Client: The target is DNA-3-methyladenine glycosylase II from Phyllobacteriaceae, with this sequence: MPVRIETLADVATGLDALEVLDPRLARVRQQAGEVDLRLRPAGFTSLASIIVSQQVSLASASAIMRRLCLLIEPLEAGNVLAAGEPALVQAGLSRAKQKALLALAQSVVSGGLDLEALCACDAEDAIAAITALPGLGPWSAQVYLLSCAGHADVFPAGDVALQVAVQTCFELQERPKADELAAMAESWRPWRSVAARLFWAFYREMKGREAKLPAFT

The starting design is a 67-residue minibinder: QLTKIEKEFYEMLKKFREHMEEMEKKRPELSKASYYTGEDDEDDEDFKIDEKLAKELDKKFKKYMAQ

Co-folded model of the target and the binder:
Amino acid sequence: MPVRIETLADVATGLDALEVLDPRLARVRQQAGEVDLRLRPAGFTSLASIIVSQQVSLASASAIMRRLCLLIEPLEAGNVLAAGEPALVQAGLSRAKQKALLALAQSVVSGGLDLEALCACDAEDAIAAITALPGLGPWSAQVYLLSCAGHADVFPAGDVALQVAVQTCFELQERPKADELAAMAESWRPWRSVAARLFWAFYREMKGREAKLPAFT
Amino acid sequence: QLTKIEKEFYEMLKKFREHMEEMEKKRPELSKASYYTGEDDEDDEDFKIDEKLAKELDKKFKKYMAQ
Repeated sequence: MPVRIETLADVATGLDALEVLDPRLARVRQQAGEVDLRLRPAGFTSLASIIVSQQVSLASASAIMRRLCLLIEPLEAGNVLAAGEPALVQAGLSRAKQKALLALAQSVVSGGLDLEALCACDAEDAIAAITALPGLGPWSAQVYLLSCAGHADVFPAGDVALQVAVQTCFELQERPKADELAAMAESWRPWRSVAARLFWAFYREMKGREAKLPAFT
Repeated sequence: QLTKIEKEFYEMLKKFREHMEEMEKKRPELSKASYYTGEDDEDDEDFKIDEKLAKELDKKFKKYMAQ
């Protein structure tokens, strides 16, 4: 059993195992289409991108990241500290995100947080380390481990798209809250990250079908 | 003593940052779906405003950096 999801073959292995663990996921897989693997490099730049993207559109996050990379070249923890608040302001970051990025950069430079080493840690230890920083909660840590470490068994139950996808797939009357969804996801051990990717792929297909409907009749 | 280009950039930057902060207050819930799909929700009015402001700021930023 792989510890990491690094290839599309790993994703397929996880999906096959998930269908045995929970037969309901066979239908979800049929409706989800392709389940992509979108890995990012481990380290400061990728976690910074996660922070920047919180609660704003992809268009805004991409524009902010472009300016950050131009103002702070390369976009690494030491260079963020050297450039300081003025560069973060010019990139268009909110005050909360400026504070989060500076705290992250300081922790990385001081050696208090080794983001690459966290990819080899137990998920619980890595989550505790990341969430000790201001502006970073369990969702951010889980997305980092899933996207950057390729961790096989991390489910970001606070993700609203996952909550909507599971509600739709299992025909739940109400969108499950994070703790309820985390409990449901226990059935998908040790492939919870593949389950997350599956439900995100389902969410994409669901939204694609809704977006193609005409605004008038 | 700011130039016209610098003044326009910082005025647009202030508008953009204020809107980002308002979005963050309105949207306590989080999702990675947009990065997975590669698309923003076309029907979201706040995302339409985001896209417009991002493009306007990008124009001003390019002028500012080029002098």

How does it sit on the target?

Consultant: Every structure and every shift in binding here comes from prediction, not measurement. The binder's first helix lies against target Val89, Gln90 and Gly92, with glutamates reaching Arg95 and Lys97. A loop passes target Trp139 and Val160, and the second helix meets Arg38 and Trp200. The third helix runs along the target from Val56 to Leu71.

Client: With that as the reference, what do p.Glu42Pro and p.Ala54Ser do together?

Consultant: Binder Glu42 is a loop residue with no lasting contact, and Ala54, in the third helix, grazes target Ala59, Ser60, Ala63 and Arg67. Computed binding goes up, making this mutant the reference. Ser54 rests against target Ser60, while Pro42 just brushes target Ala211. A small hydroxyl group may suit the neighboring serine, and proline may stiffen the loop, but their contributions can't be separated.

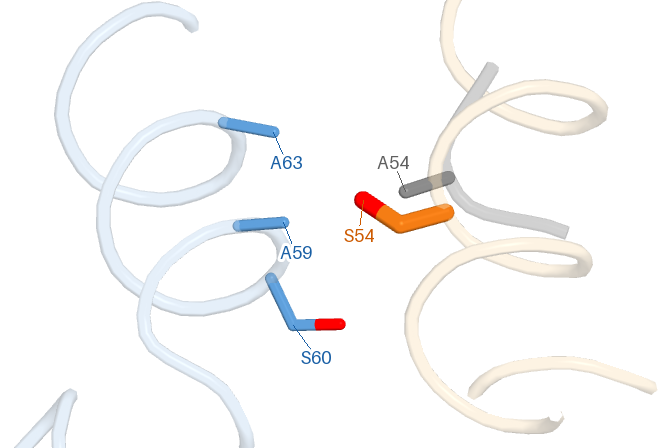
The p.Ala54Ser change, with the old side chain in gray, the new one in orange, and target Ala59, Ser60 and Ala63 in blue. Each close-up shows one of several predicted models, with close polar atoms joined by dashes; only those that persist from model to model count as bonds in the text.

Client: What about p.Ser34Gln, in the second helix?

Consultant: Ser34 makes only glancing contact with target Leu58. Computed binding stays about level, so the reference stands. Glutamine leans on Leu58 and hydrogen-bonds to the backbone of target Val56, but binder Tyr35 loses its contacts with target Arg40, Ile50 and Val143. The gains and losses may cancel.

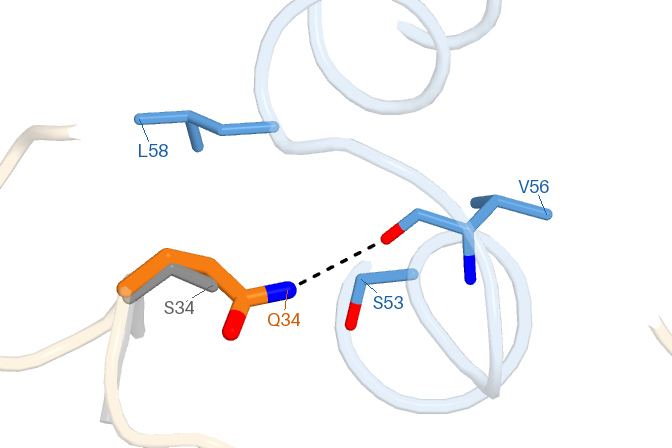
The p.Ser34Gln change beside target Ser53, Val56 and Leu58.

Client: How does a mutant with p.Tyr36Gln and p.Phe61Glu fare?

Consultant: Tyr36, in the second helix, touches target Asp36, Arg38, Arg197 and Trp200. Phe61, in the third, covers target Arg67, Leu70 and Leu71. Computed binding goes down sharply, and neither change is kept. Gln36 still touches Trp200 and hydrogen-bonds to target Ser147, while Glu61 forms a salt bridge with target Arg66 but leaves both leucines. The new polar contacts probably can't replace the surface covered by the rings, though either change could dominate.

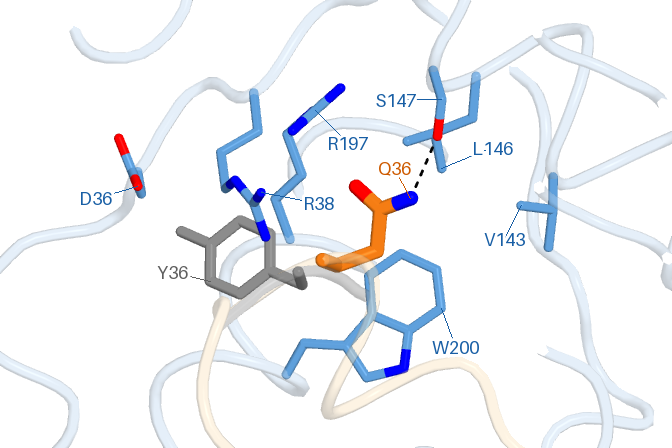
The p.Tyr36Gln change among target Asp36, Arg38, Ser147, Arg197 and Trp200.

Client: And p.Phe61Trp with p.Met65Val?

Consultant: Phe61 lies on that leucine patch, and binder Met65, a turn along, touches target Leu71. There is little difference in computed binding, and the reference stays. Trp61 keeps target Arg67 and Leu70 and hydrogen-bonds to Gln90, which Val65 only grazes. Binder Tyr10 and Tyr64 lose their own bonds to Gln90, so this looks like an exchange of partners.

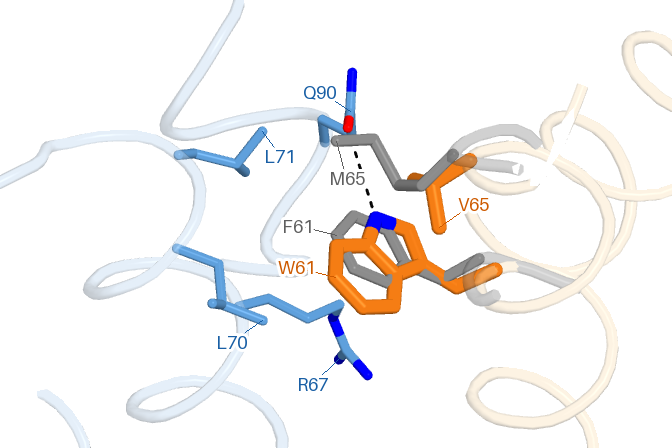
The p.Phe61Trp and p.Met65Val changes with target Arg67, Leu70, Leu71 and Gln90.

Client: What happens with p.Lys32Ile and p.Phe47Leu?

Consultant: Lys32, in the loop before the second helix, touches target Ser53 and Trp139. Phe47, in the third helix, lies against target Val56 and Ser57. Computed binding goes up, and both changes enter the reference. Ile32 settles against target Val143 and Trp200, and its backbone hydrogen-bonds to target Asp159, which also gains a bond from binder Ser31. Leu47 keeps the same partners as the ring it replaces. A branched, nonpolar side chain plausibly suits the valine and tryptophan better than lysine does, although Leu47 may contribute too.

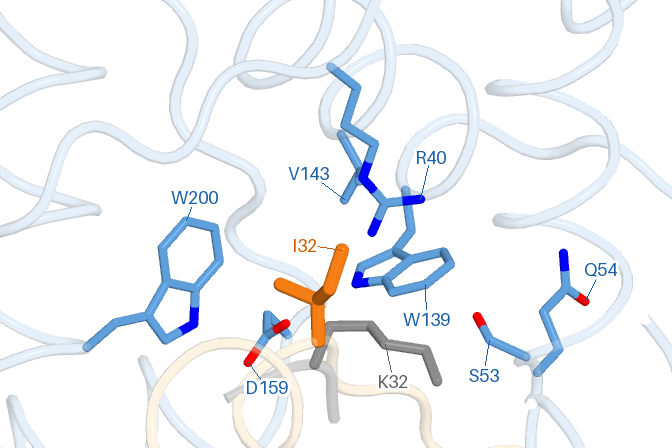
The p.Lys32Ile change amid target Ser53, Trp139, Val143, Asp159 and Trp200.

Client: What do p.Arg17Pro and p.Phe61Asn give?

Consultant: Arg17, in the first helix, rests against target Arg95 despite their like charges, and Phe61 still covers target Arg67, Leu70 and Leu71. Computed binding goes down a long way, so the mutant is set aside. It has no reliable placement on the target, which leaves no contacts to interpret. On general grounds, proline could disrupt the helix, and asparagine is a poor match for leucines.

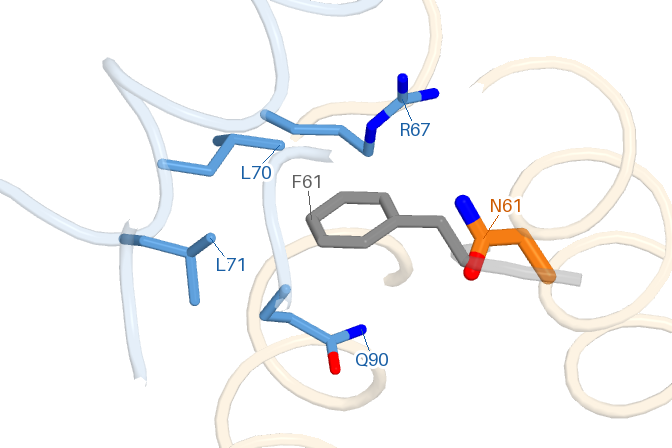
The p.Phe61Asn change, shown with target Arg67, Leu70, Leu71 and Gln90.

Client: How about p.Ile32His together with p.Leu47Ser?

Consultant: Ile32 sits against target Val143 and Trp200, and Leu47 against target Val56 and Ser57. With this pair computed binding goes down, and the reference is retained. His32 keeps the isoleucine's contacts and adds a hydrogen bond to target Ser147, but Ser47 leaves Val56 and hardly reaches Ser57. Lost nonpolar contact at position 47 is one likely cost, and enclosing a more polar histidine could be another.

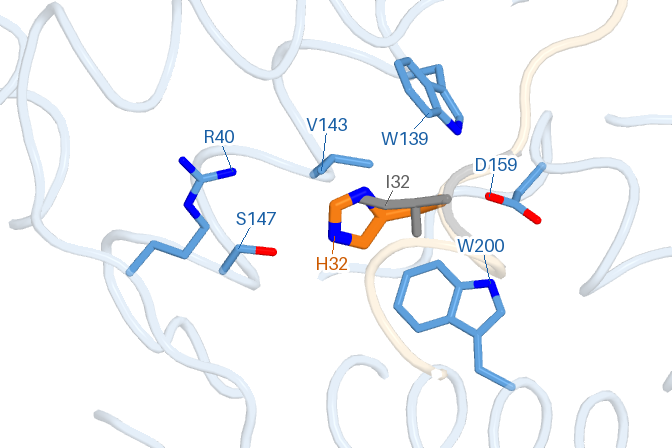
The p.Ile32His change near target Val143, Ser147, Asp159 and Trp200.

Client: What does p.Tyr35Ile do alone?

Consultant: Tyr35, in the second helix, lies against target Arg38 and hydrogen-bonds to it through the binder's backbone. Computed binding is essentially unchanged, and tyrosine stays. Ile35 only skims target Arg38, Arg40 and Leu58, which suggests that the ring's close contact is dispensable.

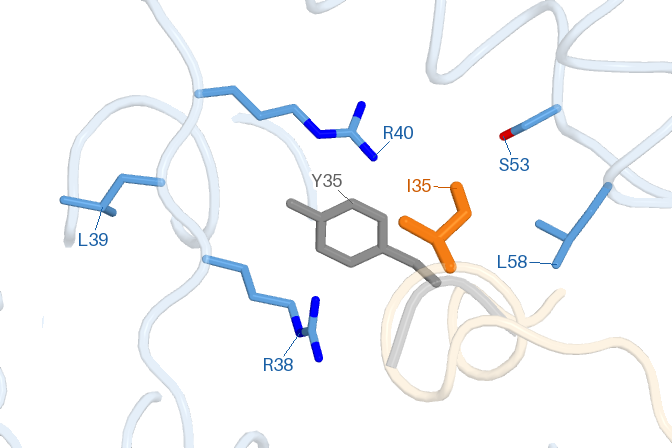
The p.Tyr35Ile change next to target Arg38, Arg40 and Leu58.

Client: And the mutant carrying p.Ile32Glu and p.Ser34Trp?

Consultant: Ile32 occupies the site at target Val143 and Trp200, and Ser34 now touches target Leu58. Computed binding goes down, so neither is carried forward. Glu32 holds the site and adds a salt bridge to target Arg40, and Trp34 still touches Leu58. Elsewhere, binder Tyr35 loses its bond to target Arg38, and Leu47 leaves target Val56. Burying a charge may cost more than the salt bridge repays, or the bulky tryptophan may displace its neighbors.

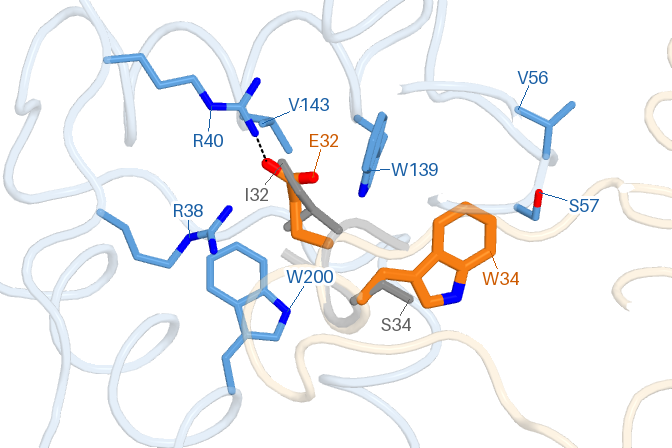
The p.Ile32Glu and p.Ser34Trp changes with target Arg38, Arg40, Val56, Val143 and Trp200.

Client: What comes of p.Phe16Tyr?

Consultant: Phe16, in the first helix, rests on target Gly92. Computed binding goes up, and this mutant becomes the reference. The added hydroxyl hydrogen-bonds to target Ser60, while binder Met20 shifts from target Ile64 to Leu93. This change stands alone, so the predicted gain belongs to it, probably because tyrosine keeps the ring and gives the serine a polar partner.

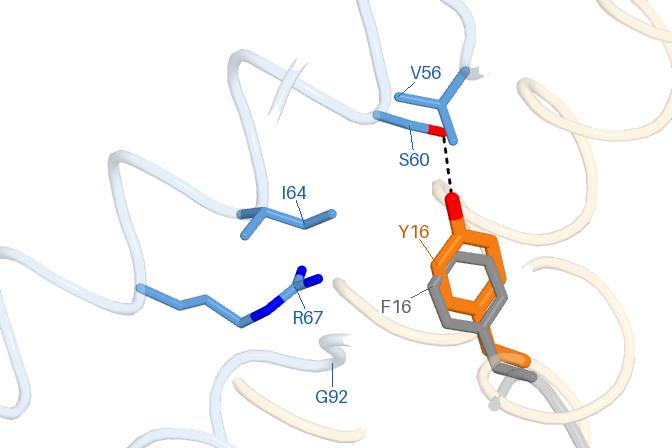
The p.Phe16Tyr change among target Val56, Ser60, Ile64 and Gly92.

Client: How do p.Met20Gln and p.Leu30Gly compare with that?

Consultant: Met20, in the first helix, touches target Val56, Leu93, Ser94 and Lys97. Leu30, in the loop, touches target Gln54, Gln55 and Trp139. Computed binding holds roughly steady, leaving the reference as it is. Gln20 hydrogen-bonds to target Lys97 and the Gly92 backbone. Gly30 gives up the side-chain contacts but preserves a backbone-to-backbone bond with target Val160. Either the new bonds offset that loss, or neither side chain matters much.

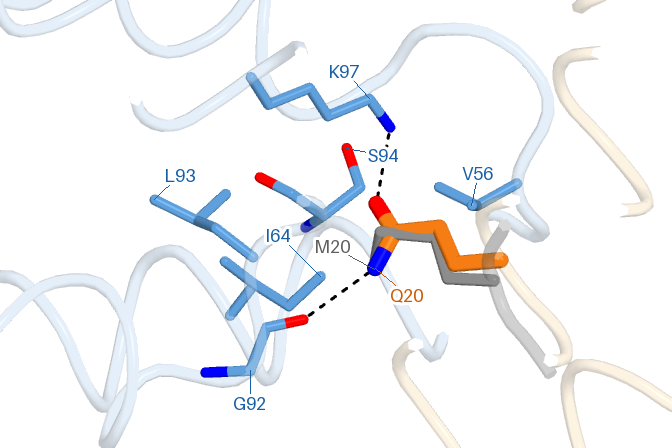
The p.Met20Gln change beside target Val56, Gly92, Leu93, Ser94 and Lys97.

Client: What about p.Ser34Leu with p.Asp50Val?

Consultant: Ser34 touches target Leu58. Asp50, in the third helix, lies against target Val56 and hydrogen-bonds to Ser60 and to both the backbone and side chain of Ser57. Computed binding goes down steeply, and the pair is dropped. Leu34 finds no stable partner, and Val50 keeps only Val56. Valine's side chain can't accept hydrogen bonds, so the lost network is a likely cause, though Leu34 may share the blame.

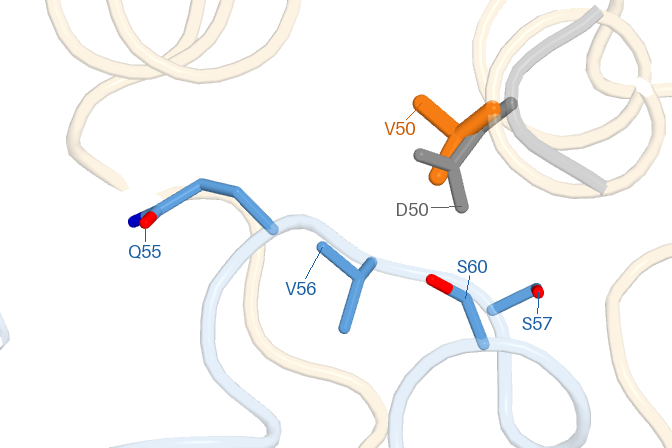
The p.Asp50Val change with target Gln55, Val56, Ser57 and Ser60.

Client: And p.Glu51Lys, one residue along?

Consultant: Glu51 rests against target Ala59. Computed binding hardly moves, so glutamate remains. Lys51 touches the same alanine, which has no charge and so probably has little preference between the two.

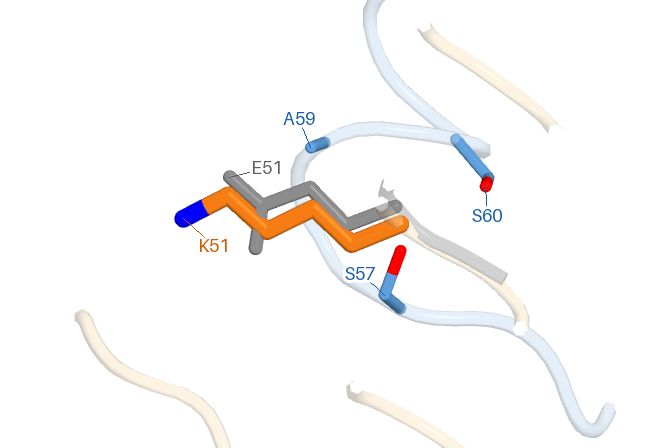
The p.Glu51Lys change near target Ser57, Ala59 and Ser60.

Client: What is the effect of p.Met23Gln plus p.Tyr35Asp?

Consultant: Met23, in the first helix, just brushes target Gln55. In this reference, Tyr35 lies against target Arg38 and Arg40 and forms hydrogen bonds with Arg38. Computed binding goes down, and the reference stands. Gln23 is as peripheral as methionine, while Asp35 retains only its backbone bond to Arg38, with no salt bridge to either arginine. Since isoleucine is tolerated there, the cost may come from an unpaired charge more than from the missing ring, although Gln23 can't be excluded.

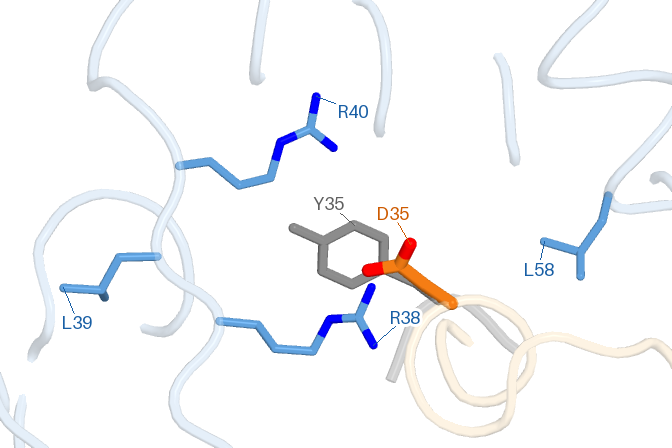
The p.Tyr35Asp change beside target Arg38, Leu39, Arg40 and Leu58.

Client: How does p.Asp50His fare?

Consultant: Asp50 touches target Val56 and links Ser57 and Ser60 through hydrogen bonds. Computed binding goes down, so aspartate is kept. His50 contacts Val56 but bonds to neither serine. Polarity alone seems insufficient, probably because a compact carboxylate can accept bonds from a backbone amide and nearby hydroxyls at once, in a way the ring can't.

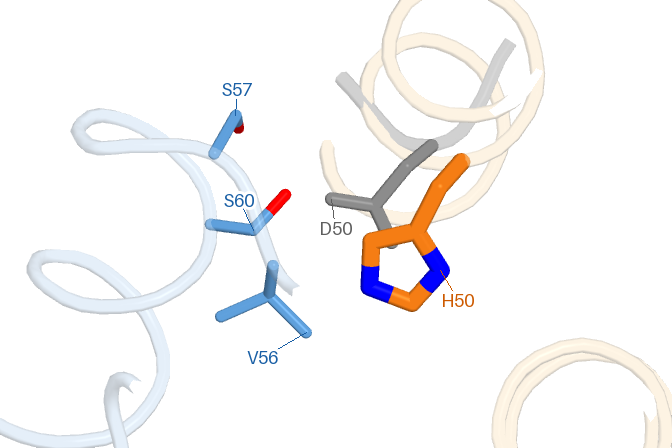
The p.Asp50His change with target Val56, Ser57 and Ser60.

Client: Which design comes out best overall?

Consultant: The one carrying p.Phe16Tyr, p.Lys32Ile, p.Glu42Pro, p.Phe47Leu and p.Ala54Ser. Its computed binding is far above the starting design's, and its interface is predicted with confidence. Its sequence is: QLTKIEKEFYEMLKKYREHMEEMEKKRPELSIASYYTGEDDPDDEDLKIDEKLSKELDKKFKKYMAQ

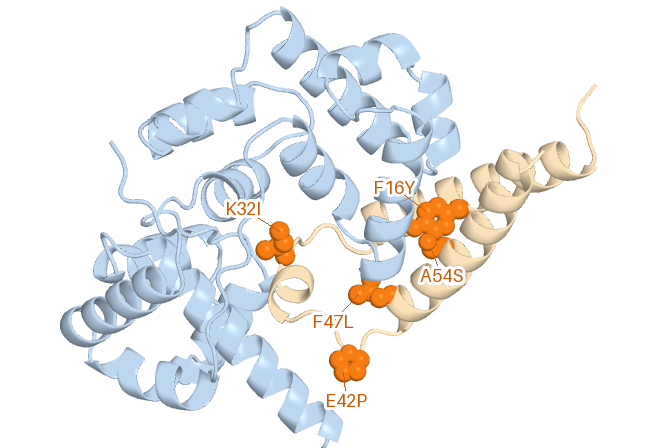
The whole final complex, with the target in pale blue, the binder in pale orange, and side chains that differ from the start as orange spheres.

Client: So what does this target want from a binder?

Consultant: The predictions favor well-placed hydrogen-bond partners around target Ser57 and Ser60. Binder Asp50 and Tyr16 have the clearest support, from single changes, and Ser54 also bonds to Ser60 in the best design.

They also favor nonpolar and aromatic contacts, though that evidence comes from paired changes. Binder Ile32 fits against target Trp139, Val143 and Trp200, Leu47 against target Val56, and Tyr36 against target Arg38 and Trp200. An aromatic ring at binder position 61 suits the target's leucine patch.

The binder has some latitude, tolerating glutamine at 34, isoleucine at 35 and lysine at 51. The predictions argue against replacing Asp50 and, less directly, against acids at 32 or 35, proline within the first helix, and smaller polar side chains at 36, 47 or 61. A new hydrogen bond or salt bridge does not reliably raise computed binding when it comes at the expense of existing contacts.